The target is the autoproteolytic subunit of translesion error-prone DNA polymerase V from Spartinivicinus. The binding site is a group of strands and adjoining loops, with nonpolar side chains, exposed backbone and several charged residues.

Target sequence: MQVIQRYTAKQHASQVTVPLLSSHVAAGFPSPADDYVEADLNLHDFAVKHPAATFFVRAKGESMVEVGIQSGDILVVDRALTPQNGDVVIAALDGELTVKQLQLAKNKAWLIPRNPQFKPIEITEHFDCVIWGVVAHSLHSFR

The starting design is a minibinder of 63 residues with three helices: EPLTLQEIKLRAIKRVLDKHGVPFDPDDPLYGIPAAQFFRVAKEDPEIRREYDAAIAEVRREQ

This is the structural model for those sequences.
Amino acid sequence: MQVIQRYTAKQHASQVTVPLLSSHVAAGFPSPADDYVEADLNLHDFAVKHPAATFFVRAKGESMVEVGIQSGDILVVDRALTPQNGDVVIAALDGELTVKQLQLAKNKAWLIPRNPQFKPIEITEHFDCVIWGVVAHSLHSFR
Amino acid sequence: EPLTLQEIKLRAIKRVLDKHGVPFDPDDPLYGIPAAQFFRVAKEDPEIRREYDAAIAEVRREQ
């Protein structure tokens, strides 16, 4: 899965909020729609926990659909997150920015390929790879 | 406290790119773009490959 567009997160996003609705509907007498409002939501503040360390990328390809990422999705990439085993990461490797799944085992790190012909690849000194950041969220547009 | 493998690589990339007058800042949130470009150049250009390998060794000696 390739990165085709890149965006930086703003330090001071808009203060616009939109109601986050509860799925709970109380039994009994009908109630106003305001009874279903759980909170006000600023989507930027929800998705961007570390603005100075966060950027957005647009993904291309279908190799990550098993983790819920589709072609055209906007990925929220957070460089302040410490990579953990099983995380989806953006890696700079082989002259490209790619989306991979990370496997960590103590003092070793591996990139999990989406092609069954290839083994997991250990991130060593001789492998030209750096992890750019952790994919914290994806935004899929149906339109 | 030893540098991580990734820290060693990023410092080595910066050293090579500094010698060639190309800006590279591993603290820039967008550093992944020039890092990917560097790895392609190092794959295709034996002189850059040699400079990078030497920079790796140099960074390891300095920690």

All structures here are computed, not measured, as is every verdict on whether an edit strengthens, weakens or maintains binding. Each mutant is built on and compared with the current lead, the best design so far.

## Lys43→Glu

Binder Lys43, in the second helix, only grazes target Asp94. What does reversing its charge with Lys43→Glu do?

The mutant is far inferior by the score and is set aside. It has no reliable predicted placement on the target. Repulsion between the new carboxylate and Asp94 is a plausible cause.

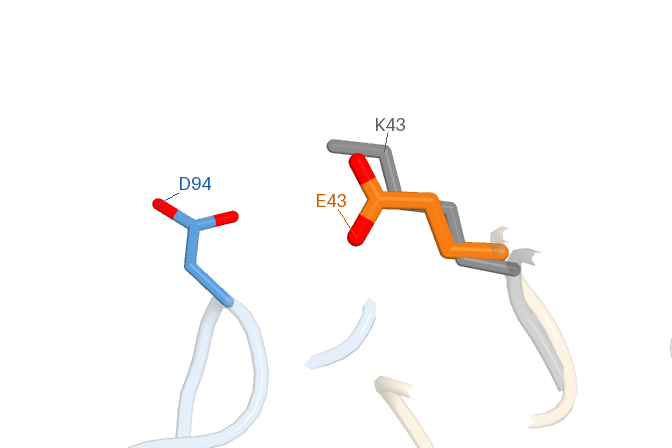
Lys43→Glu beside target Asp94, with the old side chain gray, the new one orange and the target blue. Here and below, any dashes link polar atoms that lie close in one sampled model; the text counts only contacts that most of the models share.

## Ile33→Met

In the same helix, Ile33 rests against target Arg6 and Trp132. How does Ile33→Met, an exchange of nonpolar side chains, fare?

By the score it is far superior, and it becomes the current lead. Met33 only brushes target Arg6, Gly95 and Leu97, but its neighbors rearrange. Binder Pro29 gains contacts with target Phe55 and Arg79, and binder Arg40 hydrogen-bonds to the backbone of target Asp94, while binder Leu30 and Tyr31 lose some packing. A flexible, unbranched side chain may let this region settle better.

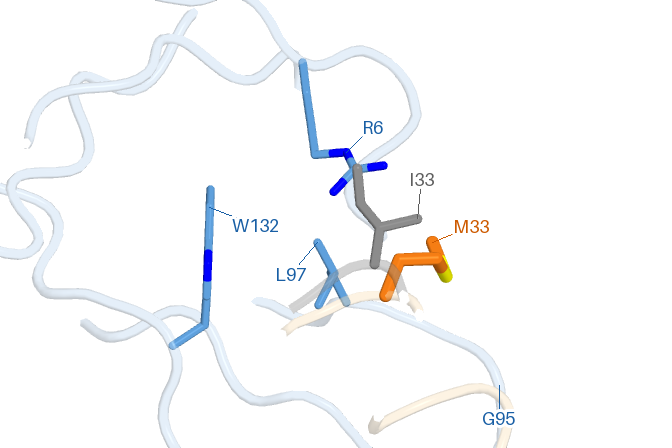
Ile33→Met with target Arg6, Gly95, Leu97 and Trp132.

## Pro34→Glu

The next binder residue, Pro34, makes no lasting contact with the target. Does Pro34→Glu matter?

It does: the mutant is inferior by the score, so proline stays. Glu34 finds no steady partner either, and contacts are lost between binder Arg40 and target Asp94 and between binder Ile56 and target Glu125. The local contacts do not explain the result.

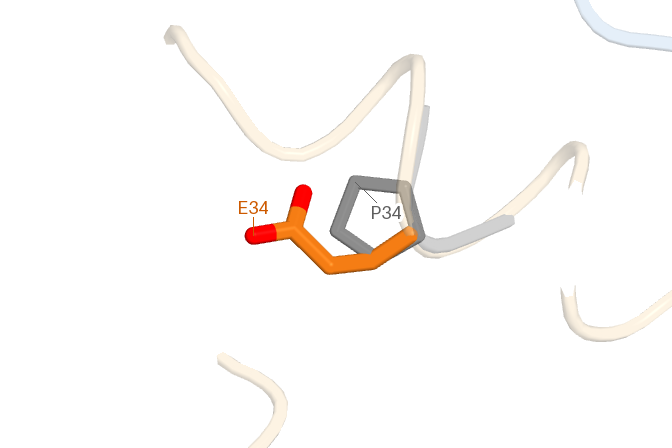
Pro34→Glu, with no target residue near enough to draw.

## Leu30→Tyr

Leu30, in the loop before the binder's second helix, lies against target Phe55. What comes of adding an aromatic ring with Leu30→Tyr?

The result is inferior by the score, and leucine is kept. Tyr30 touches target Thr8 as well as Phe55, so wider contact is not automatically a benefit. The rigid ring may fit this spot less comfortably.

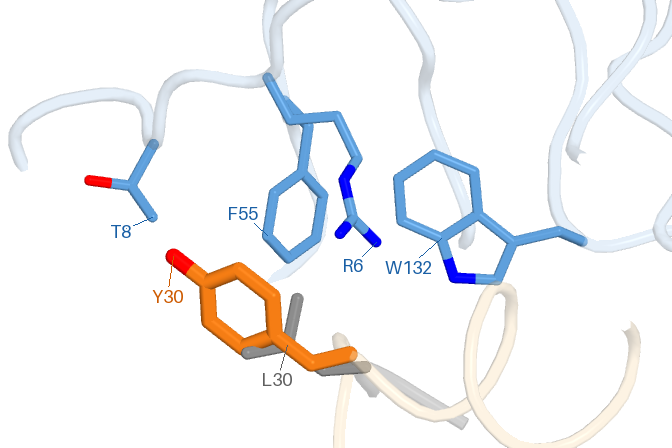
Leu30→Tyr with target Arg6, Thr8, Phe55 and Trp132.

## Tyr31→Met

In that loop, Tyr31 contacts target Trp132 and hydrogen-bonds to the backbone of target Ile131. Which way does Tyr31→Met move the design?

This mutant is superior by the score and takes over as the current lead. Met31 gives up the hydrogen bond but stays against Trp132, which binder Leu10 now also reaches. Among other loop shifts, binder Pro26 replaces Pro29 in bonding to target Arg79, and Pro29 meets target Ala53. A pliable nonpolar chain probably helps its neighbors close around the tryptophan.

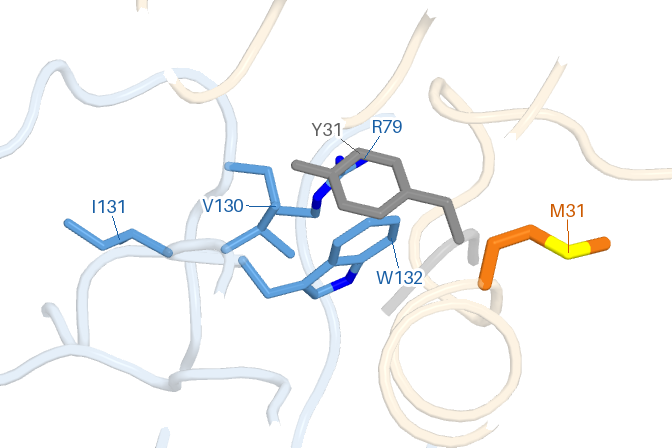
Tyr31→Met with target Arg79, Val130, Ile131 and Trp132.

## Leu30→Ala

In the current lead, loop residue Leu30 sits against target Thr8. What happens when Leu30→Ala trims it to a methyl group?

The trimmed design proves inferior by the score and is dropped. Ala30 leaves Thr8 and only skims target Arg6. Since tyrosine also falls short, a medium-sized aliphatic side chain seems to suit this position.

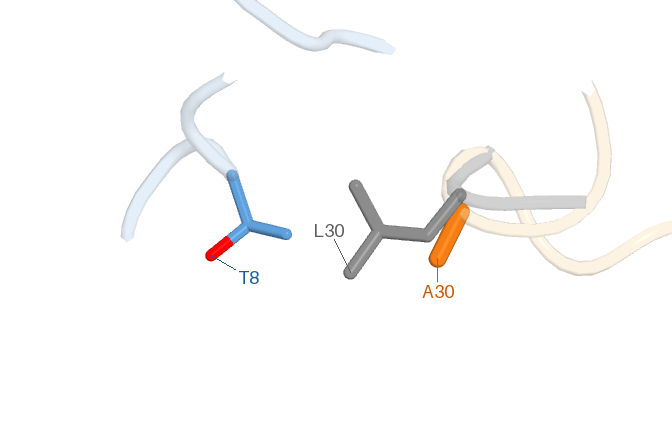
Leu30→Ala beside target Thr8.

## Ala36→His

Ala36, in the second helix, nestles against target Ala92, Gly95 and Glu96, and its backbone hydrogen-bonds to that of Gly95. How does this patch respond to Ala36→His?

By the score, histidine is far inferior, and alanine remains. His36 touches the same residues plus target Leu97, but the backbone bond disappears, and binder Leu10 loses target Trp132. The ring likely holds the helix away from a surface that alanine approaches closely.

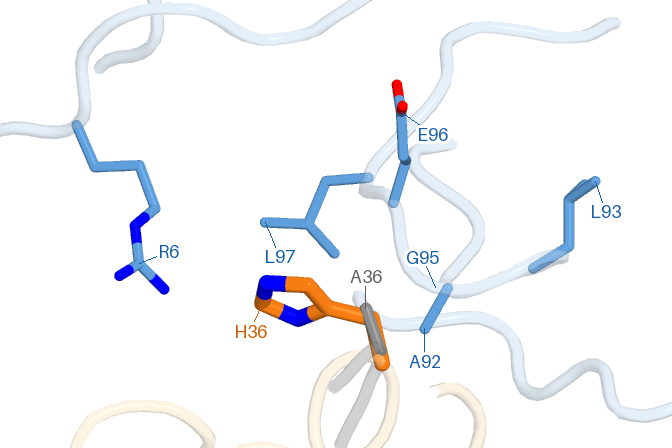
Ala36→His with target Arg6, Ala92, Leu93, Gly95, Glu96 and Leu97.

## Met31→Phe and Met33→Glu

Binder Met31 leans on target Trp132, and binder Met33 on target Arg6. What follows from making Met31→Phe and Met33→Glu together?

The pair is far inferior by the score, so both methionines stay. Phe31 contacts target Arg79 and Trp132, and Glu33 forms a salt bridge with Arg6. Yet the contacts that binder Leu10, Pro26 and Pro29 gained alongside Met31 vanish. Those losses may outweigh the new pairings, though neither edit can be blamed alone.

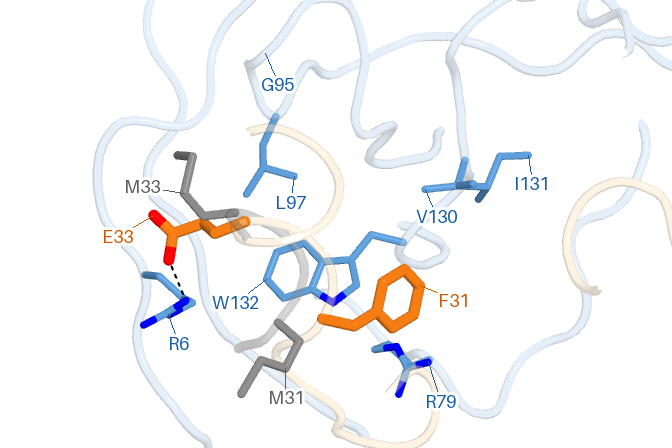
Met31→Phe and Met33→Glu among target residues including Arg6, Arg79 and Trp132.

## Asp28→Tyr

Asp28, in the binder's loop, is in only faint contact with target Arg79 and Trp132. What is the effect of Asp28→Tyr?

It yields a design far inferior by the score, which is not kept. Tyr28 merely grazes Arg79, while binder Leu10, Pro26 and Pro29 let go of target Trp132, Arg79 and Ala53, respectively. Aspartate may help shape the loop, or its charge may suit the nearby arginine.

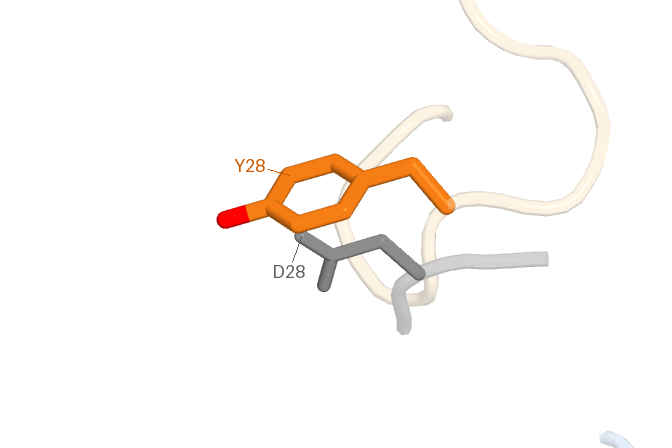
Asp28→Tyr, with no target residue close enough to show.

## Gln6→Asp and Pro34→Glu

Binder Gln6, in the first helix, touches target Val130 and Ile131 and hydrogen-bonds to the Ile131 backbone. Binder Pro34 still has no steady partner. Where do Gln6→Asp and Pro34→Glu take the design?

Together they are superior by the score, and both enter the current lead. Asp6 keeps the Val130 contact and the hydrogen bond. Glu34 lightly touches target Arg6, which now bonds to the backbone of binder Leu30. Glu34 alone was unhelpful in an earlier design, so its effect may depend on context, and the credit cannot be assigned to either edit.

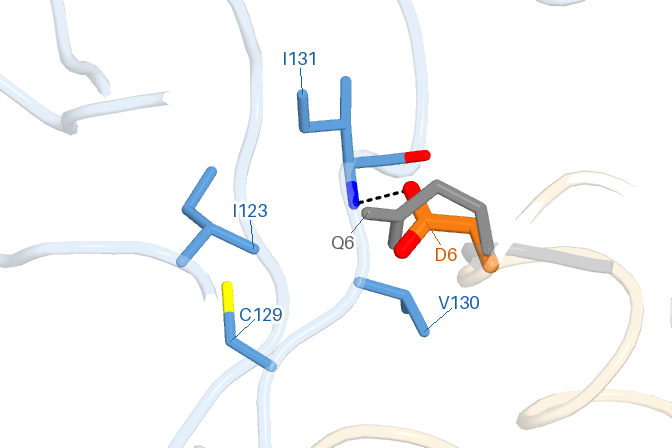
Gln6→Asp with target Ile123, Cys129, Val130 and Ile131.

## Asp6→Asn

Binder Asp6 now contacts target Val130 and the backbone of target Ile131. Does removing its charge with Asp6→Asn change anything?

The two are about level by the score, and the current lead keeps aspartate. Asn6 preserves both interactions and adds packing against Ile131. This suggests that hydrogen bonding matters more here than charge.

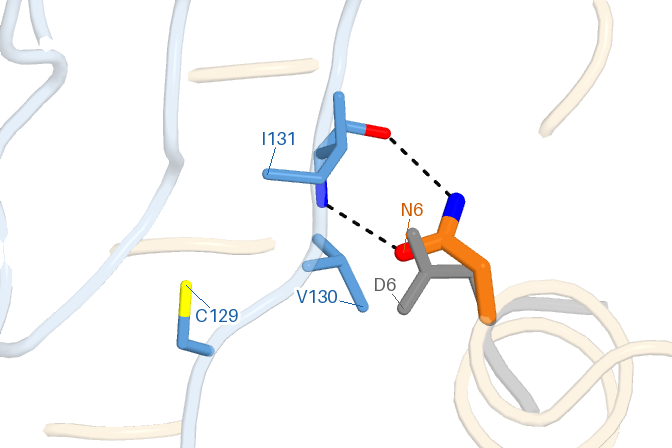
Asp6→Asn with target Cys129, Val130 and Ile131.

## Leu10→Arg

Leu10, in the first helix, lies against target Val130 and Trp132. How does Leu10→Arg, with its longer, charged chain, compare?

Arginine is far inferior by the score and is discarded. Arg10 still reaches Trp132, but it loses Val130 and comes close to target Arg79. Repulsion between like charges and poorer nonpolar packing probably both contribute.

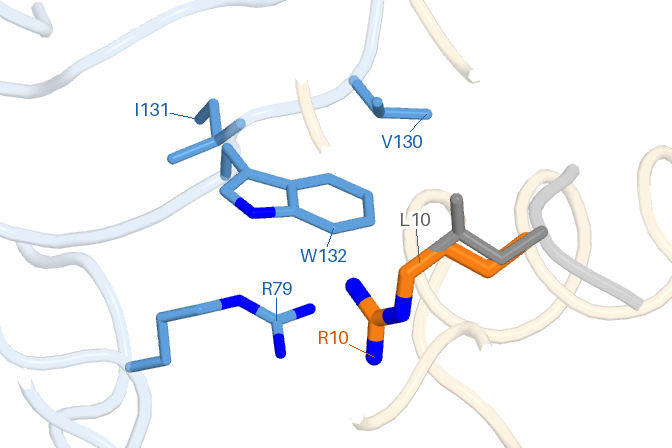
Leu10→Arg with target Arg79, Val130, Ile131 and Trp132.

## Asp6→Leu and Lys43→Asn

Binder Asp6 touches target Val130 and bonds to target Ile131, while binder Lys43 now forms a salt bridge with target Asp94. What do Asp6→Leu and Lys43→Asn do in combination?

They leave the design far inferior by the score, and neither is retained. Leu6 keeps Val130 but lacks the hydrogen bond, and Asn43 has no lasting partner. Binder Leu5, Lys9 and Leu10 also lose some packing. Either missing polar interaction could be responsible, or both.

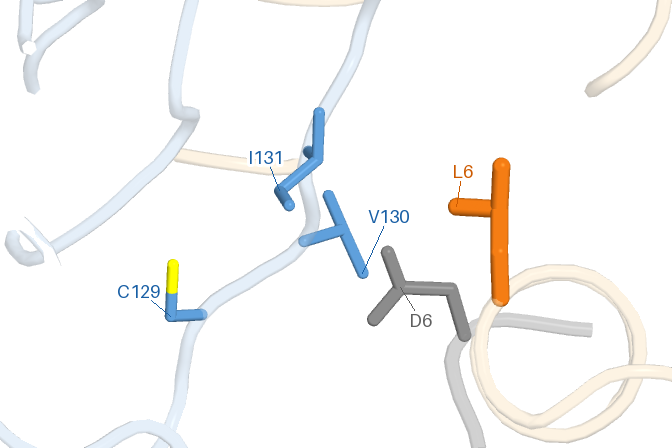
Asp6→Leu with target Cys129, Val130 and Ile131.

## Met31→Asn

Back in the binder's loop, Met31 rests on target Trp132. What if Met31→Asn puts a short amide there?

By the score this mutant is far inferior, so methionine stays. Asn31 makes no steady contact, and the contacts that binder Leu10, Pro26 and Pro29 gained with Met31 again disappear. Asparagine is probably too short and polar to cover the tryptophan ring.

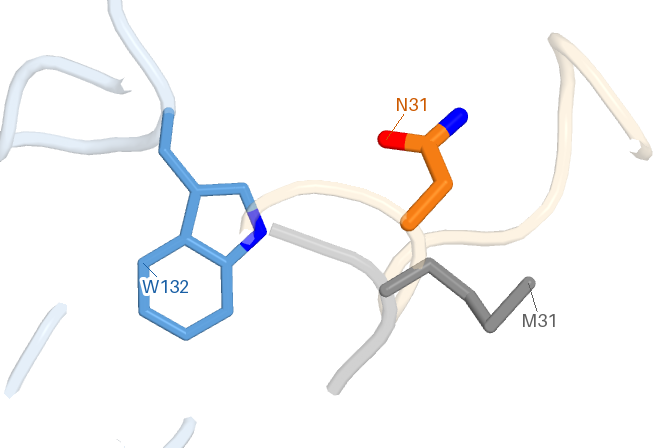
Met31→Asn beside target Trp132.

## Glu34→Thr

Glu34, early in the second helix, just reaches target Arg6. How much difference does Glu34→Thr make?

A great deal: threonine is far inferior by the score, no dependable bound arrangement emerges, and glutamate is kept. So light a contact does not explain this, especially as uncharged proline served earlier. Threonine's branching near the backbone might disturb the start of the helix.

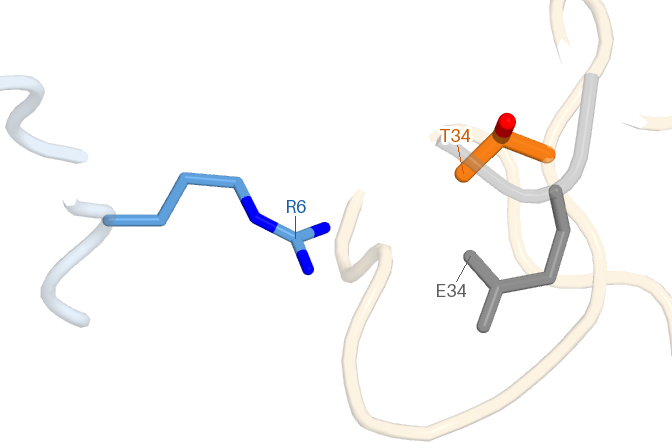
Glu34→Thr beside target Arg6, with the mutant laid onto the earlier design's pose.

## Gln37→Met

A turn along that helix, Gln37 brushes target Gly95. What does the less polar side chain of Gln37→Met bring?

The mutant is roughly equivalent by the score, leaving the current lead unchanged. Met37 settles against Gly95 with no other shift in contacts. Glycine presumably offers too little surface for this to count.

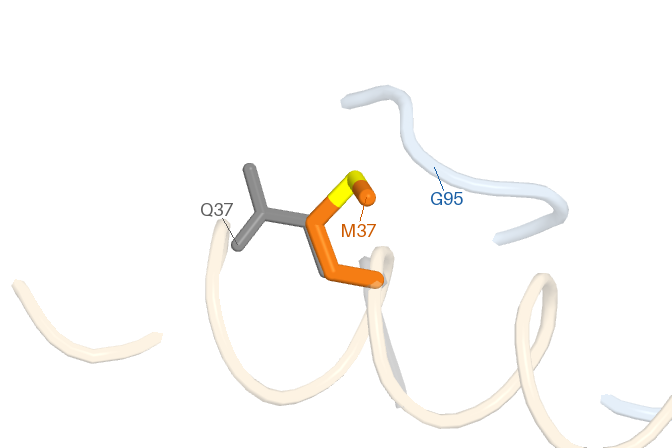
Gln37→Met beside target Gly95.

## Arg60→Gln

Arg60, in the third helix, forms a salt bridge with target Glu125. How does the design take Arg60→Gln?

By the score it is essentially unchanged, and arginine stays. Gln60 loses the bridge and only skims target Phe127. Binder Leu5 and Lys9 trade some contacts with target Thr124 and Glu125 for others with target His126 and Phe127, which may compensate.

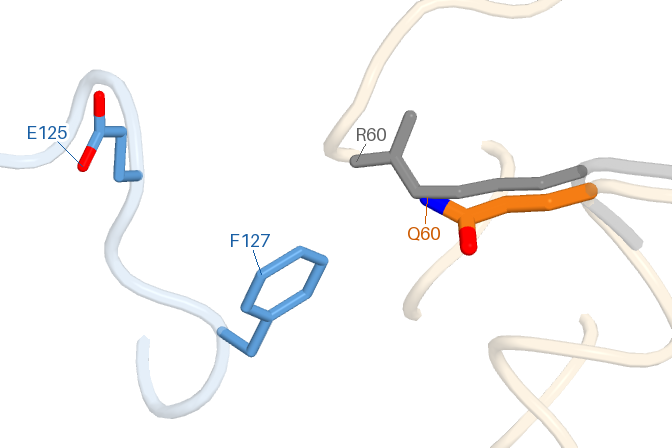
Arg60→Gln with target Glu125 and Phe127.

## Ala36→Ile

Binder Ala36 still sits against target Ala92, Gly95 and Glu96, with its backbone bonded to Gly95. What does a larger nonpolar group, from Ala36→Ile, do here?

Isoleucine is far inferior by the score and is not adopted. The binder can no longer be placed with confidence. Taken with histidine, this suggests that room is limited here whatever the chemistry.

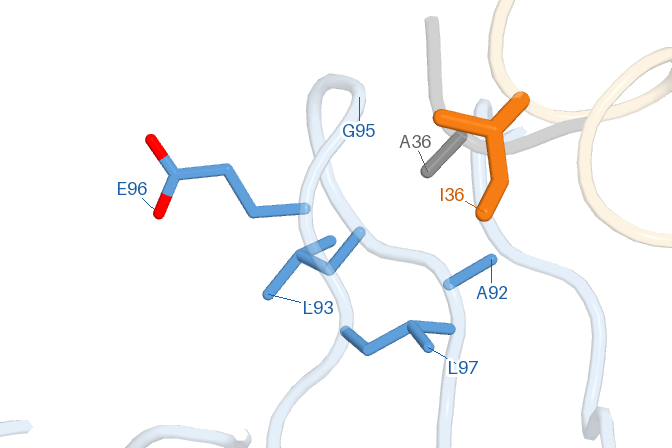
Ala36→Ile with target Ala92, Leu93, Gly95, Glu96 and Leu97.

## What does this target want?

The best design overall carries Gln6→Asp, Tyr31→Met, Ile33→Met and Pro34→Glu. It is far superior to the start by the score, and its interface is predicted with confidence.

Final sequence: EPLTLDEIKLRAIKRVLDKHGVPFDPDDPLMGMEAAQFFRVAKEDPEIRREYDAAIAEVRREQ

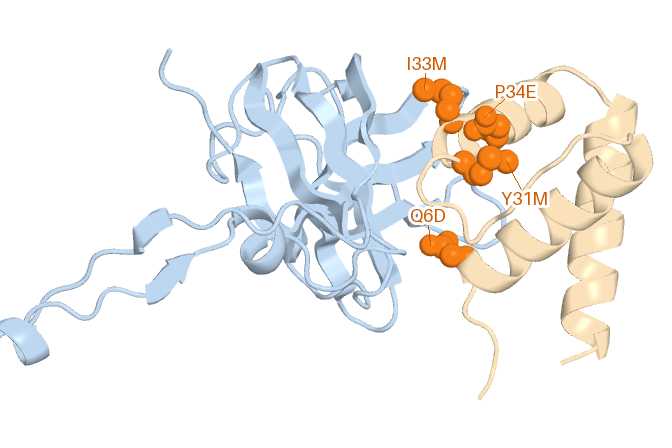
The final complex, with the target pale blue, the binder pale orange and side chains that differ from the start as orange spheres.

The predictions favor nonpolar cover for target Val130 and Trp132, supplied by binder Leu10 and a flexible Met31. Nearby on the binder, they favor Asp28, a medium-sized Leu30 and an unbranched Met33. Binder position 6 appears to need a polar side chain that bonds to the backbone of target Ile131, with aspartate and asparagine about equal. Position 36 does best as a small alanine close to target Gly95, and lysine at 43 suits target Asp94.

Binder Lys9 bonds to the backbone of target Thr124, Phe127 and Cys129, and binder Phe39 covers target Asp128 through Val130. Both look central, though no mutant tests them. Binder positions 37 and 60 tolerate the edits tried.

On the binder, the predictions argue against bulk at 36, positive charge at 10, negative charge at 43, a short polar residue at 31, tyrosine or alanine at 30, tyrosine at 28 and threonine at 34. Those last two positions warn that a residue with little direct contact may still be costly to change.